Greasy Patch, Charged Rim: Designing a Helical Binder Step by Step

The target was a DUF448 domain-containing protein from Arthrobacter, and the chain shown may be one domain of it. Its chosen site posed a mixed chemical problem. V35, V51, V53, P66, W71 and F96 offered a greasy surface that water covers poorly, while E48 and E92 placed negative charge beside it and R56 placed positive charge at another edge. A binder had to cover the first without mishandling the second.

Nothing here was measured: the structures were modelled, and the effect of each sequence change was judged from how favorably a structure predictor rated the interface.

Target sequence: MAKNAVAEEFETADANQAVRTCIGCRKKADRLQLVRVVRSTNSSGELEALVDVLRRMPGRGAWLHPHPDCWKLAIKRRAIGRALPGVTAISEVESFAQNSLEQGETT

Starting binder sequence: QQQQHQQQEEEEEEEREERRFLIRIYLFVLRRLQRELEEAEGGNDLDAIRFYRIRLAEIRRELAEARRQQ

A model of the two together, with the target as the first chain:
Amino acid sequence: MAKNAVAEEFETADANQAVRTCIGCRKKADRLQLVRVVRSTNSSGELEALVDVLRRMPGRGAWLHPHPDCWKLAIKRRAIGRALPGVTAISEVESFAQNSLEQGETT
Amino acid sequence: QQQQHQQQEEEEEEEREERRFLIRIYLFVLRRLQRELEEAEGGNDLDAIRFYRIRLAEIRRELAEARRQQ
Repeated sequence: MAKNAVAEEFETADANQAVRTCIGCRKKADRLQLVRVVRSTNSSGELEALVDVLRRMPGRGAWLHPHPDCWKLAIKRRAIGRALPGVTAISEVESFAQNSLEQGETT
Repeated sequence: QQQQHQQQEEEEEEEREERRFLIRIYLFVLRRLQRELEEAEGGNDLDAIRFYRIRLAEIRRELAEARRQQ
């Protein structure tokens, strides 16, 4: 059976539920150190990426350090779309990340 | 050695920066959820109104806790 992004991007939840891989820097970290981004359907029927700060939304998640560098890498490499297949509406997450990077870079 | 102290101070500052960024993420999510609630109220979608009010309350509690740990 072909591996998919779910099988490659995290270990089984039962075996190691504390560790996840940040899709920005690609380093492993305790899930409590990471922010979850999840695929959800908006009111227009589009699949979008939402930030799931409570980690309770259903479905597939991707994980990011709460650090501008990791979000910059994820945006630059389009890692959210690769980790959450079918997502086409990521503009709010990208705008948040871009505004945060611009504030840090523009002094 | 001095290098250990400098590395420890840099790690502590990075952790503080991460907490500040996390709080900005909470605020970002709260702003979106508030817009979603306003849309649900405008459409008189009672199930969505209940859902968003509960989620807003939960996230506000988490944000308050995160601010206390600073």

The starting binder was a 70-residue minibinder that met the target with two helices. On helix 1, F21 and I25 covered much of the greasy surface, and R32 and R35 faced the glutamates. On helix 2, I59 touched V53 and L54, and E58 paired with R56. Each step below changed two binder residues and was compared with the current lead, the best design so far.

1. The first step made the swaps E18H and Y26A, both on helix 1. The pair was predicted to bind far worse, so the starting design remained the current lead. Before the change, the binder's E18 rested against the target's P66 and Y26 against V53. Afterward the model could not place either new side chain with confidence. Alanine is much smaller than tyrosine, so lost cover over V53 may have contributed, but the two swaps were not separated.

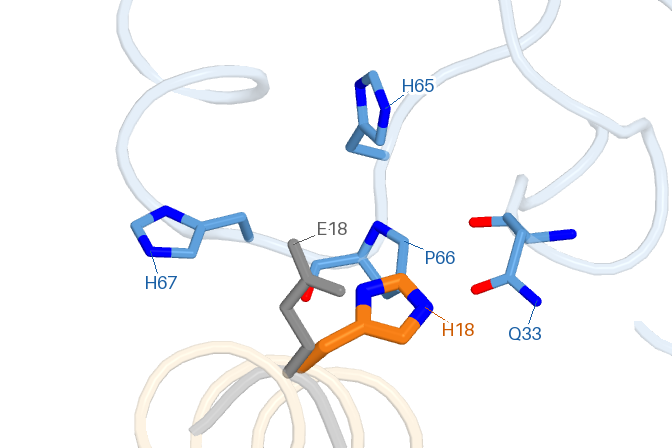
Close-up of E18H laid onto the earlier design's pose, with the old side chain in gray, the new one in orange and the target's Q33, H65, P66 and H67 in blue. The close-ups each come from a single predicted structure, whose polar contacts are dashed; some don't hold up in repeat predictions, and the text doesn't count them.

2. Next came R55L and I59V, both on helix 2. Predicted binding was stronger, and this design became the current lead. The binder's R55 had made no lasting contact, whereas L55 just reached the target's L54. V59 kept the contacts I59 had made with V53 and L54, and R32 on helix 1 lost its contact with L50. An uncharged side chain probably suits L54 better than arginine, though the contacts account for little of the gain.

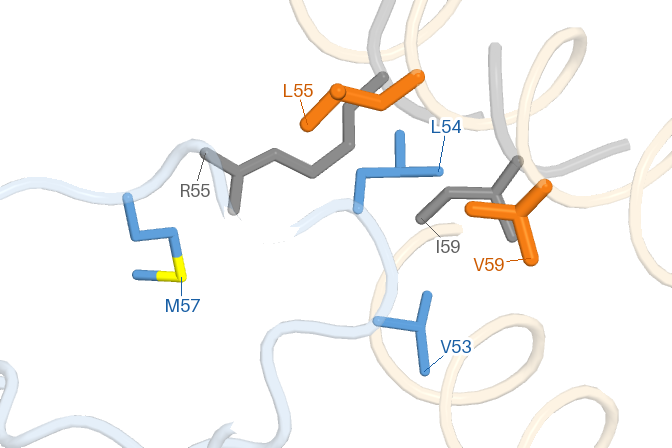
Close-up of I59V and R55L beside the target's V53, L54 and M57.

3. The third step joined E14P and R32E on helix 1. Predicted affinity was far lower, and the current lead stayed in place. The binder's E14 had hydrogen-bonded to the target's H67, while R32 had formed salt bridges with E48 and E92. Neither replacement was positioned confidently. R32E would set a negative charge against two target glutamates, a likely source of repulsion, although E14P came along with it and could share the blame.

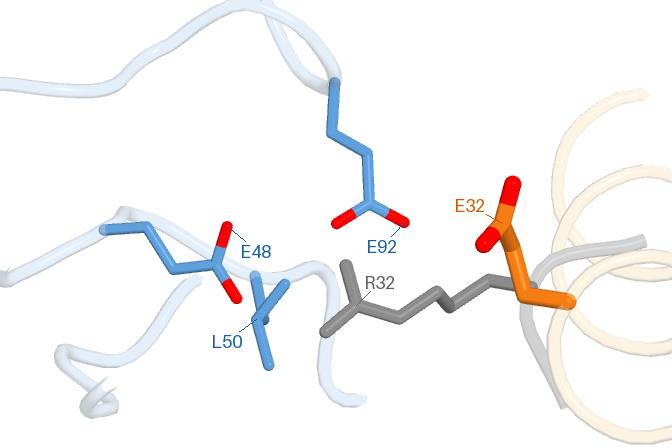
Close-up of R32E beside the target's E48, L50 and E92.

4. V29N on helix 1 was tried with E58S on helix 2. The design scored far below the current lead and was set aside. The binder's V29 had nestled against the target's V51 and V53. N29 kept V51, with a new hydrogen bond to its backbone, but lost V53. S58 still touched L54 but gave up the salt bridge with R56. Polar asparagine probably suits this greasy spot less well than valine, and the added hydrogen bond did not rescue the pair.

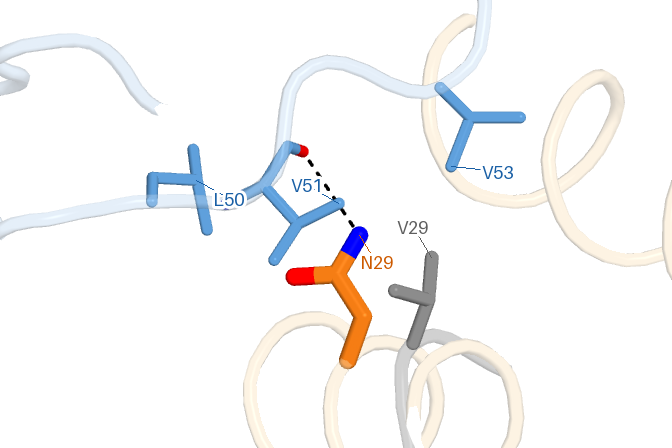
Close-up of V29N beside the target's L50, V51 and V53.

5. Two neighboring helix 1 positions changed here, L22M and I25L. The design was expected to enhance affinity and became the current lead. The binder's M22 kept the target's P66 and added V35. L25 held on to V35 and F96, gave up P66 and W71, and picked up V51 and V53. All of these side chains are greasy, so the site's character was respected. The contacts were traded rather than simply increased, and they do not show which swap helped.

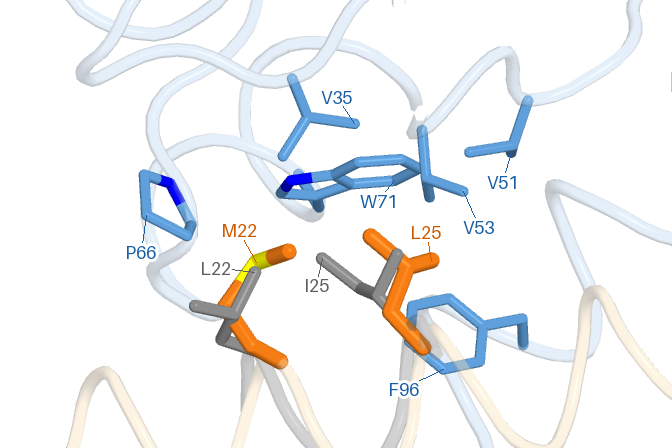
Close-up of I25L and L22M beside the target's V35, V51, V53, P66, W71 and F96.

6. This step paired F21H with R24A on helix 1. It was predicted to bind far worse, leaving the current lead unchanged. The binder's F21 had spanned the target's P66, H67, P68, W71 and F96, and R24 had hydrogen-bonded to the backbone of S100. The model gave no trustworthy placement for H21 or A24. Histidine is more polar than phenylalanine and probably a poorer cover for so much greasy surface, but the loss of R24 may also have mattered.

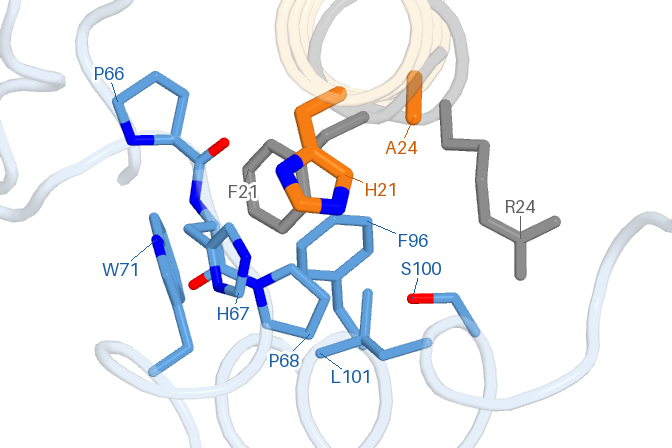
Close-up of F21H and R24A laid onto the earlier design's pose, beside the target's P66, H67, P68, W71, F96, S100 and L101.

7. F21L and Y26H came next, again on helix 1. Predicted binding was far weaker, and the current lead held. The binder's F21 had the same five target neighbors as before, and Y26 sat against V53. Once more, the new side chains could not be located reliably. Leucine is greasy but lacks an aromatic ring, which hints that grease alone may not be enough at position 21. The change at Y26 keeps that reading tentative.

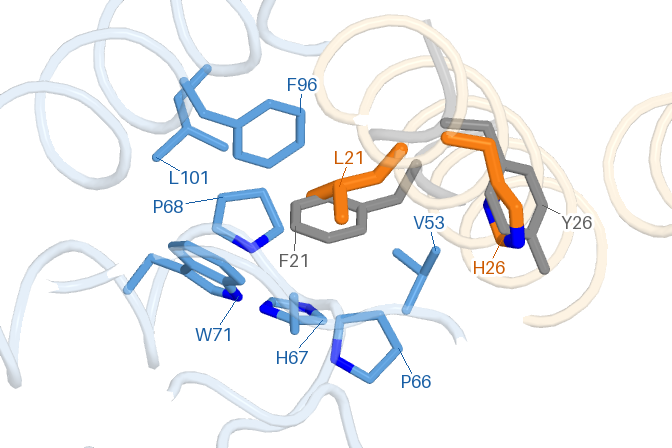
Close-up of F21L and Y26H beside the target's V53, P66, H67, P68, W71, F96 and L101.

8. F21L returned, this time with E62W on helix 2. The result again scored far below the current lead, which was kept. The binder's E62 had only grazed the target's L54, while F21 still covered its broad patch around W71 and F96. Neither replacement settled into a dependable position. F21L had now appeared in two heavy losses with different partners, so the missing ring is a reasonable suspect, though it had not been tested alone.

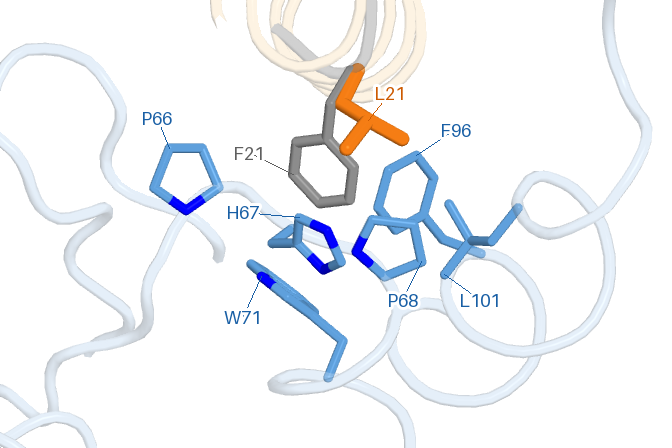
Close-up of F21L laid onto the earlier design's pose, beside the target's P66, H67, P68, W71, F96 and L101.

9. Here E18H was tried again, now with L33Y, both on helix 1. Predicted affinity was higher, and the design became the current lead. The binder's H18 kept E18's contact with the target's P66. L33 had made no lasting contact, but Y33 reached M57 and hydrogen-bonded to the backbone of V51 and V53. Tyrosine's mix of ring and polar group plausibly suits that spot. M22 lost its contacts with V35 and P66, so not every change was a gain. E18H was evidently tolerable in this setting, which shifts some suspicion for the first step toward Y26A.

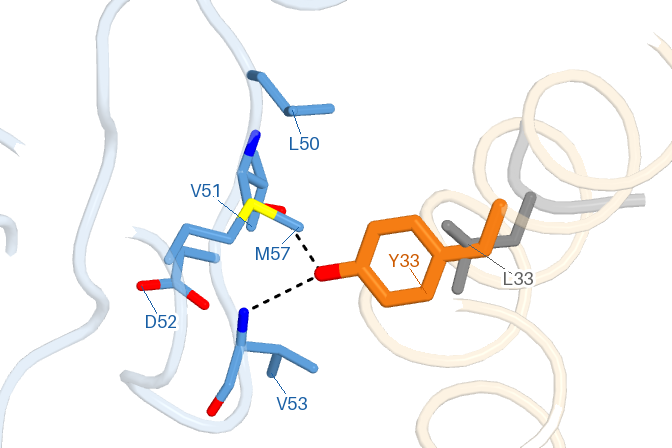
Close-up of L33Y beside the target's L50, V51, D52, V53 and M57.

10. R32K on helix 1 was combined with E58V on helix 2. The design was predicted to bind worse, and the current lead stayed. The binder's K32 kept its salt bridge with the target's E48 and its contact with L50 but lost the bridge to E92. V58 still touched L54 without pairing with R56. Lysine carries the same charge as arginine, so charge alone may not replace what arginine did between two glutamates. E58V remained a possible contributor.

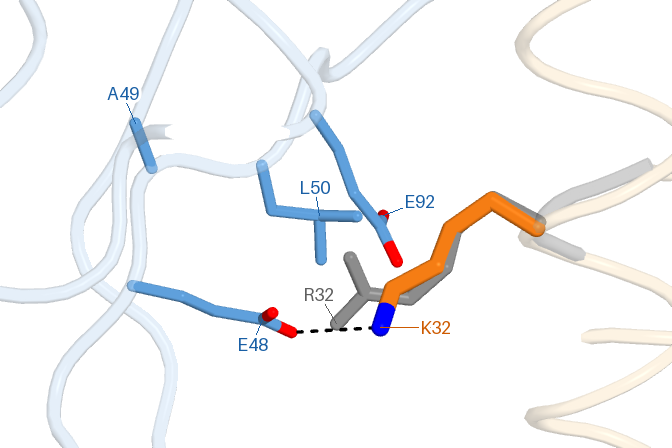
Close-up of R32K beside the target's E48, A49, L50 and E92.

11. This step brought F21E and R35K together on helix 1. Predicted affinity was far lower, so the current lead was retained. The binder's E21 stayed near the target's P66 and hydrogen-bonded to H67, but P68, W71 and F96 lost their partner. K35 made no lasting contact, ending R35's salt bridge with E92. A charged side chain is probably a poor cover for this greasy patch, though the lost salt bridge may have added to the damage.

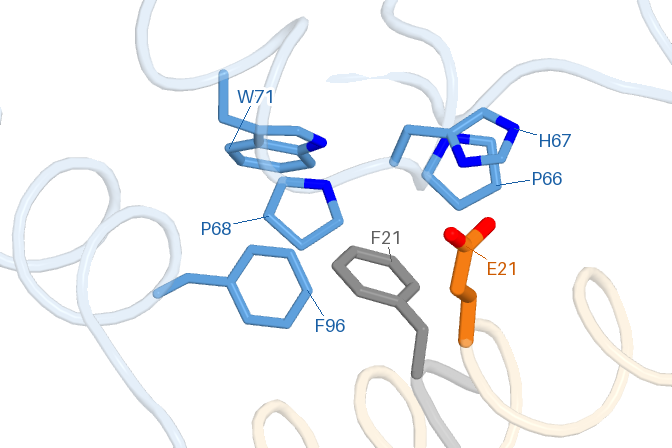
Close-up of F21E beside the target's P66, H67, P68, W71 and F96.

12. L25F on helix 1 was matched with V59M on helix 2. The design was expected to reduce affinity by a wide margin, and the current lead did not change. The binder's L25 had touched the target's V35, V53 and F96, while V59 had touched L54. Neither new side chain was placed with confidence. Both replacements are greasy but larger, so crowding is a fair guess, with no way to tell which one caused more trouble.

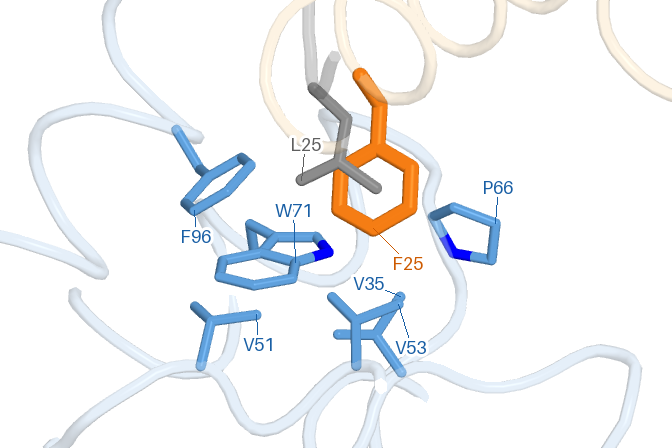
Close-up of L25F beside the target's V35, V51, V53, P66, W71 and F96.

13. Two glutamates became asparagines, E39N on helix 1 and E58N on helix 2. Predicted binding was essentially unchanged, and the current lead was kept. The binder's E39 had merely brushed the target's S43, and N39 lost even that. N58 held on to L54 but gave up the salt bridge with R56. That bridge may therefore count for little in the prediction, perhaps because charges at an exposed edge are already well served by water.

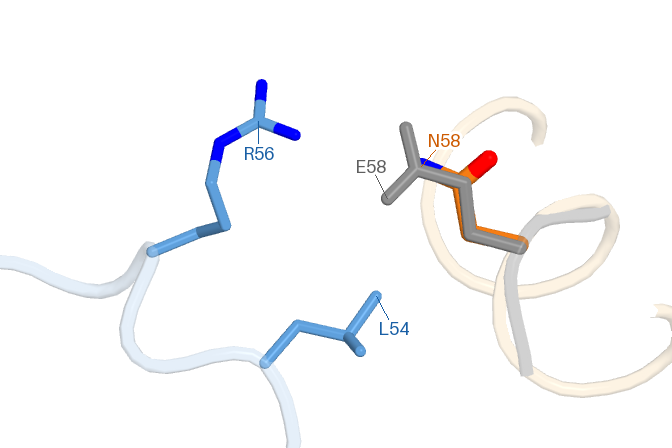
Close-up of E58N beside the target's L54 and R56.

14. F28L and R35E were tried together on helix 1. The pair scored far below the current lead, which remained. The binder's F28 had covered the target's V51, E92, V93 and F96, but L28 reached only E92 and F96. E35 lost R35's salt bridge with E92, and R32's bridge to E48 disappeared as well. Leucine's smaller side chain probably left ground uncovered, while E35 placed negative charge in a region that already had plenty.

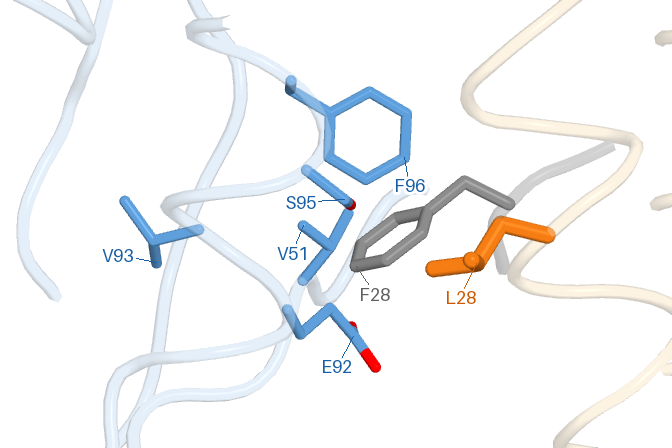
Close-up of F28L beside the target's E92, V93, S95, F96 and V51.

15. R31A and E39R followed, both on helix 1. Predicted affinity was about level with the current lead, which stayed. The binder's R31 had no lasting contact with the target, and neither did A31. R39, by contrast, hydrogen-bonded to the backbone of T41 and N42, where E39 had only skimmed S43. The new bonds brought no predicted gain, possibly because polar groups there can bond to water just as readily.

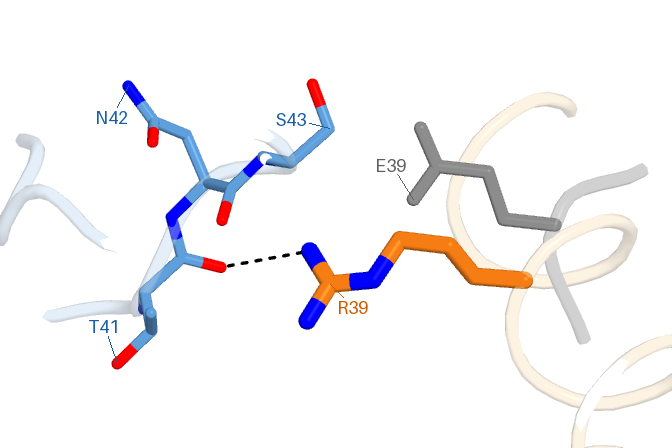
Close-up of E39R beside the target's T41, N42 and S43.

16. F28K on helix 1 came with V59A on helix 2. Predicted binding was far weaker, and the current lead held its place. Of the four target residues F28 had covered, the binder's K28 kept only F96. A59 was left skimming L54, and R32 again lost its bridge to E48. A charged lysine is likely a poor substitute for an aromatic ring on this surface, although the smaller A59 may have cost something too.

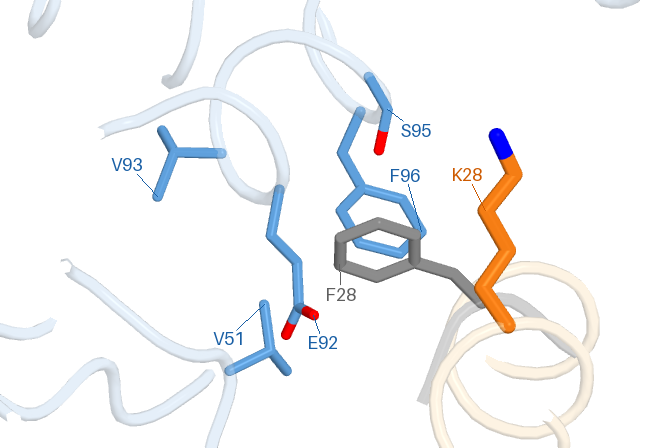
Close-up of F28K beside the target's V51, E92, V93, S95 and F96.

17. Y52K and E58Q both fell on helix 2. The design was predicted to bind worse, leaving the current lead as it was. The binder's Y52 had lightly touched the target's L50 and M57, but K52 did not. Q58 kept L54 and replaced the salt bridge to R56 with a hydrogen bond. Across the interface, F28 lost V51 and V93. Because E58N had come at no clear cost, the loss of tyrosine's ring is the likelier culprit, but that is only an inference.

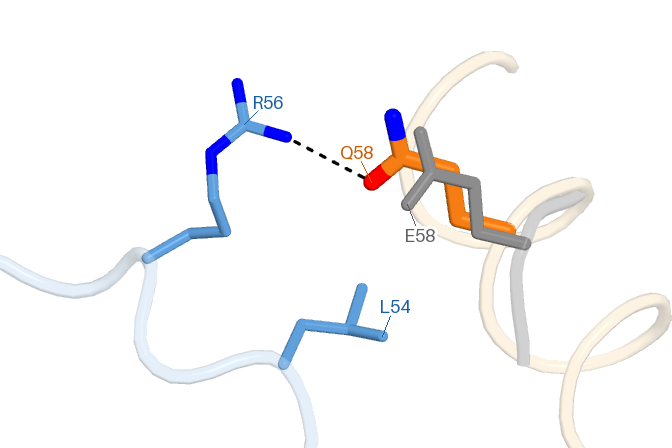
Close-up of E58Q beside the target's L54 and R56.

18. The last step put I54A and E58L together on helix 2. Predicted affinity was about the same, so the current lead stood. The binder's I54 had barely met the target's R56, and A54 did not meet it at all. L58 kept the contact with L54 but could not pair with R56. As with E58N, removing the negative charge had no clear predicted cost, which fits a minor role for that salt bridge.

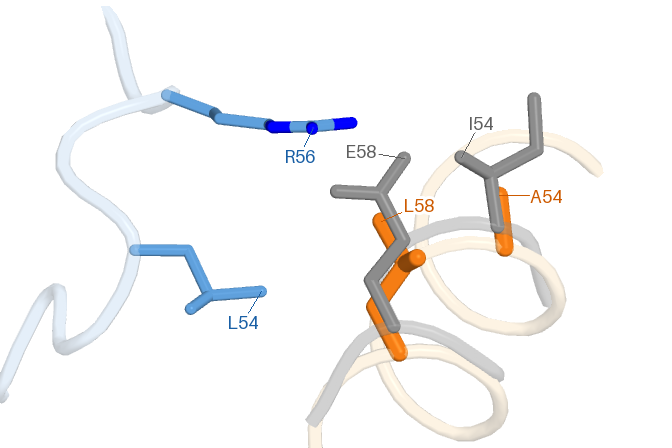
Close-up of E58L and I54A beside the target's L54 and R56.

The best design overall was therefore the one from step 9, carrying R55L, I59V, L22M, I25L, E18H and L33Y. It was predicted to bind far better than the starting design.

Final binder sequence: QQQQHQQQEEEEEEEREHRRFMIRLYLFVLRRYQRELEEAEGGNDLDAIRFYRILLAEVRRELAEARRQQ

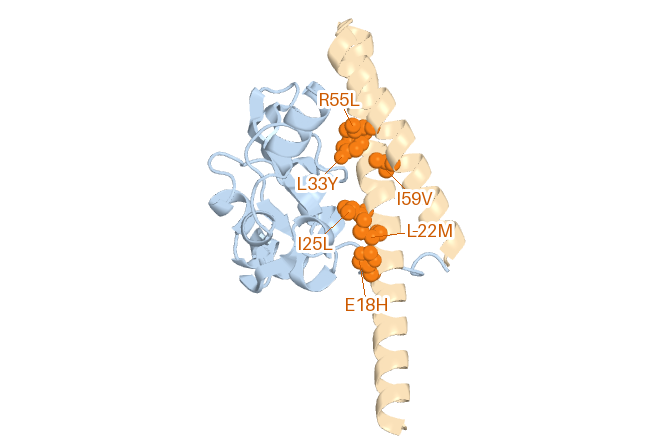
The whole final complex, with the target in pale blue, the binder in pale orange and the side chains that differ from the start as orange spheres.

What, then, does this target want from a binder? The predictions favor a greasy, aromatic center on helix 1. Phenylalanine at position 21 faced P66, W71 and F96, and every design that replaced it, with histidine, leucine or glutamate, fell far behind. Phenylalanine at 28 told a similar story against leucine and lysine. Each of those swaps had a partner, so the pattern is strong but not proof.

Around that center, size and polarity seemed to matter. Leucine at 25 belonged to an improved design, while phenylalanine there belonged to a poor one. Valine at 29 looked preferable to asparagine, and tyrosine at 26 is worth keeping. Tyrosine at 33 arrived with a gain, offering both a ring and a polar group, though E18H came with it.

Near E48 and E92, the predictions favor positive charge, with arginine at both 32 and 35. Lysine looked weaker at each, and glutamate is best avoided. On helix 2, a modest greasy side chain at 59 suits L54, and leucine at 55 came in with a gain. Position 58 is more forgiving, since asparagine and leucine both held level there.

The broader lesson is to protect the aromatic center first, match the glutamates with arginine next, and expect less from extra polar contacts at the rim.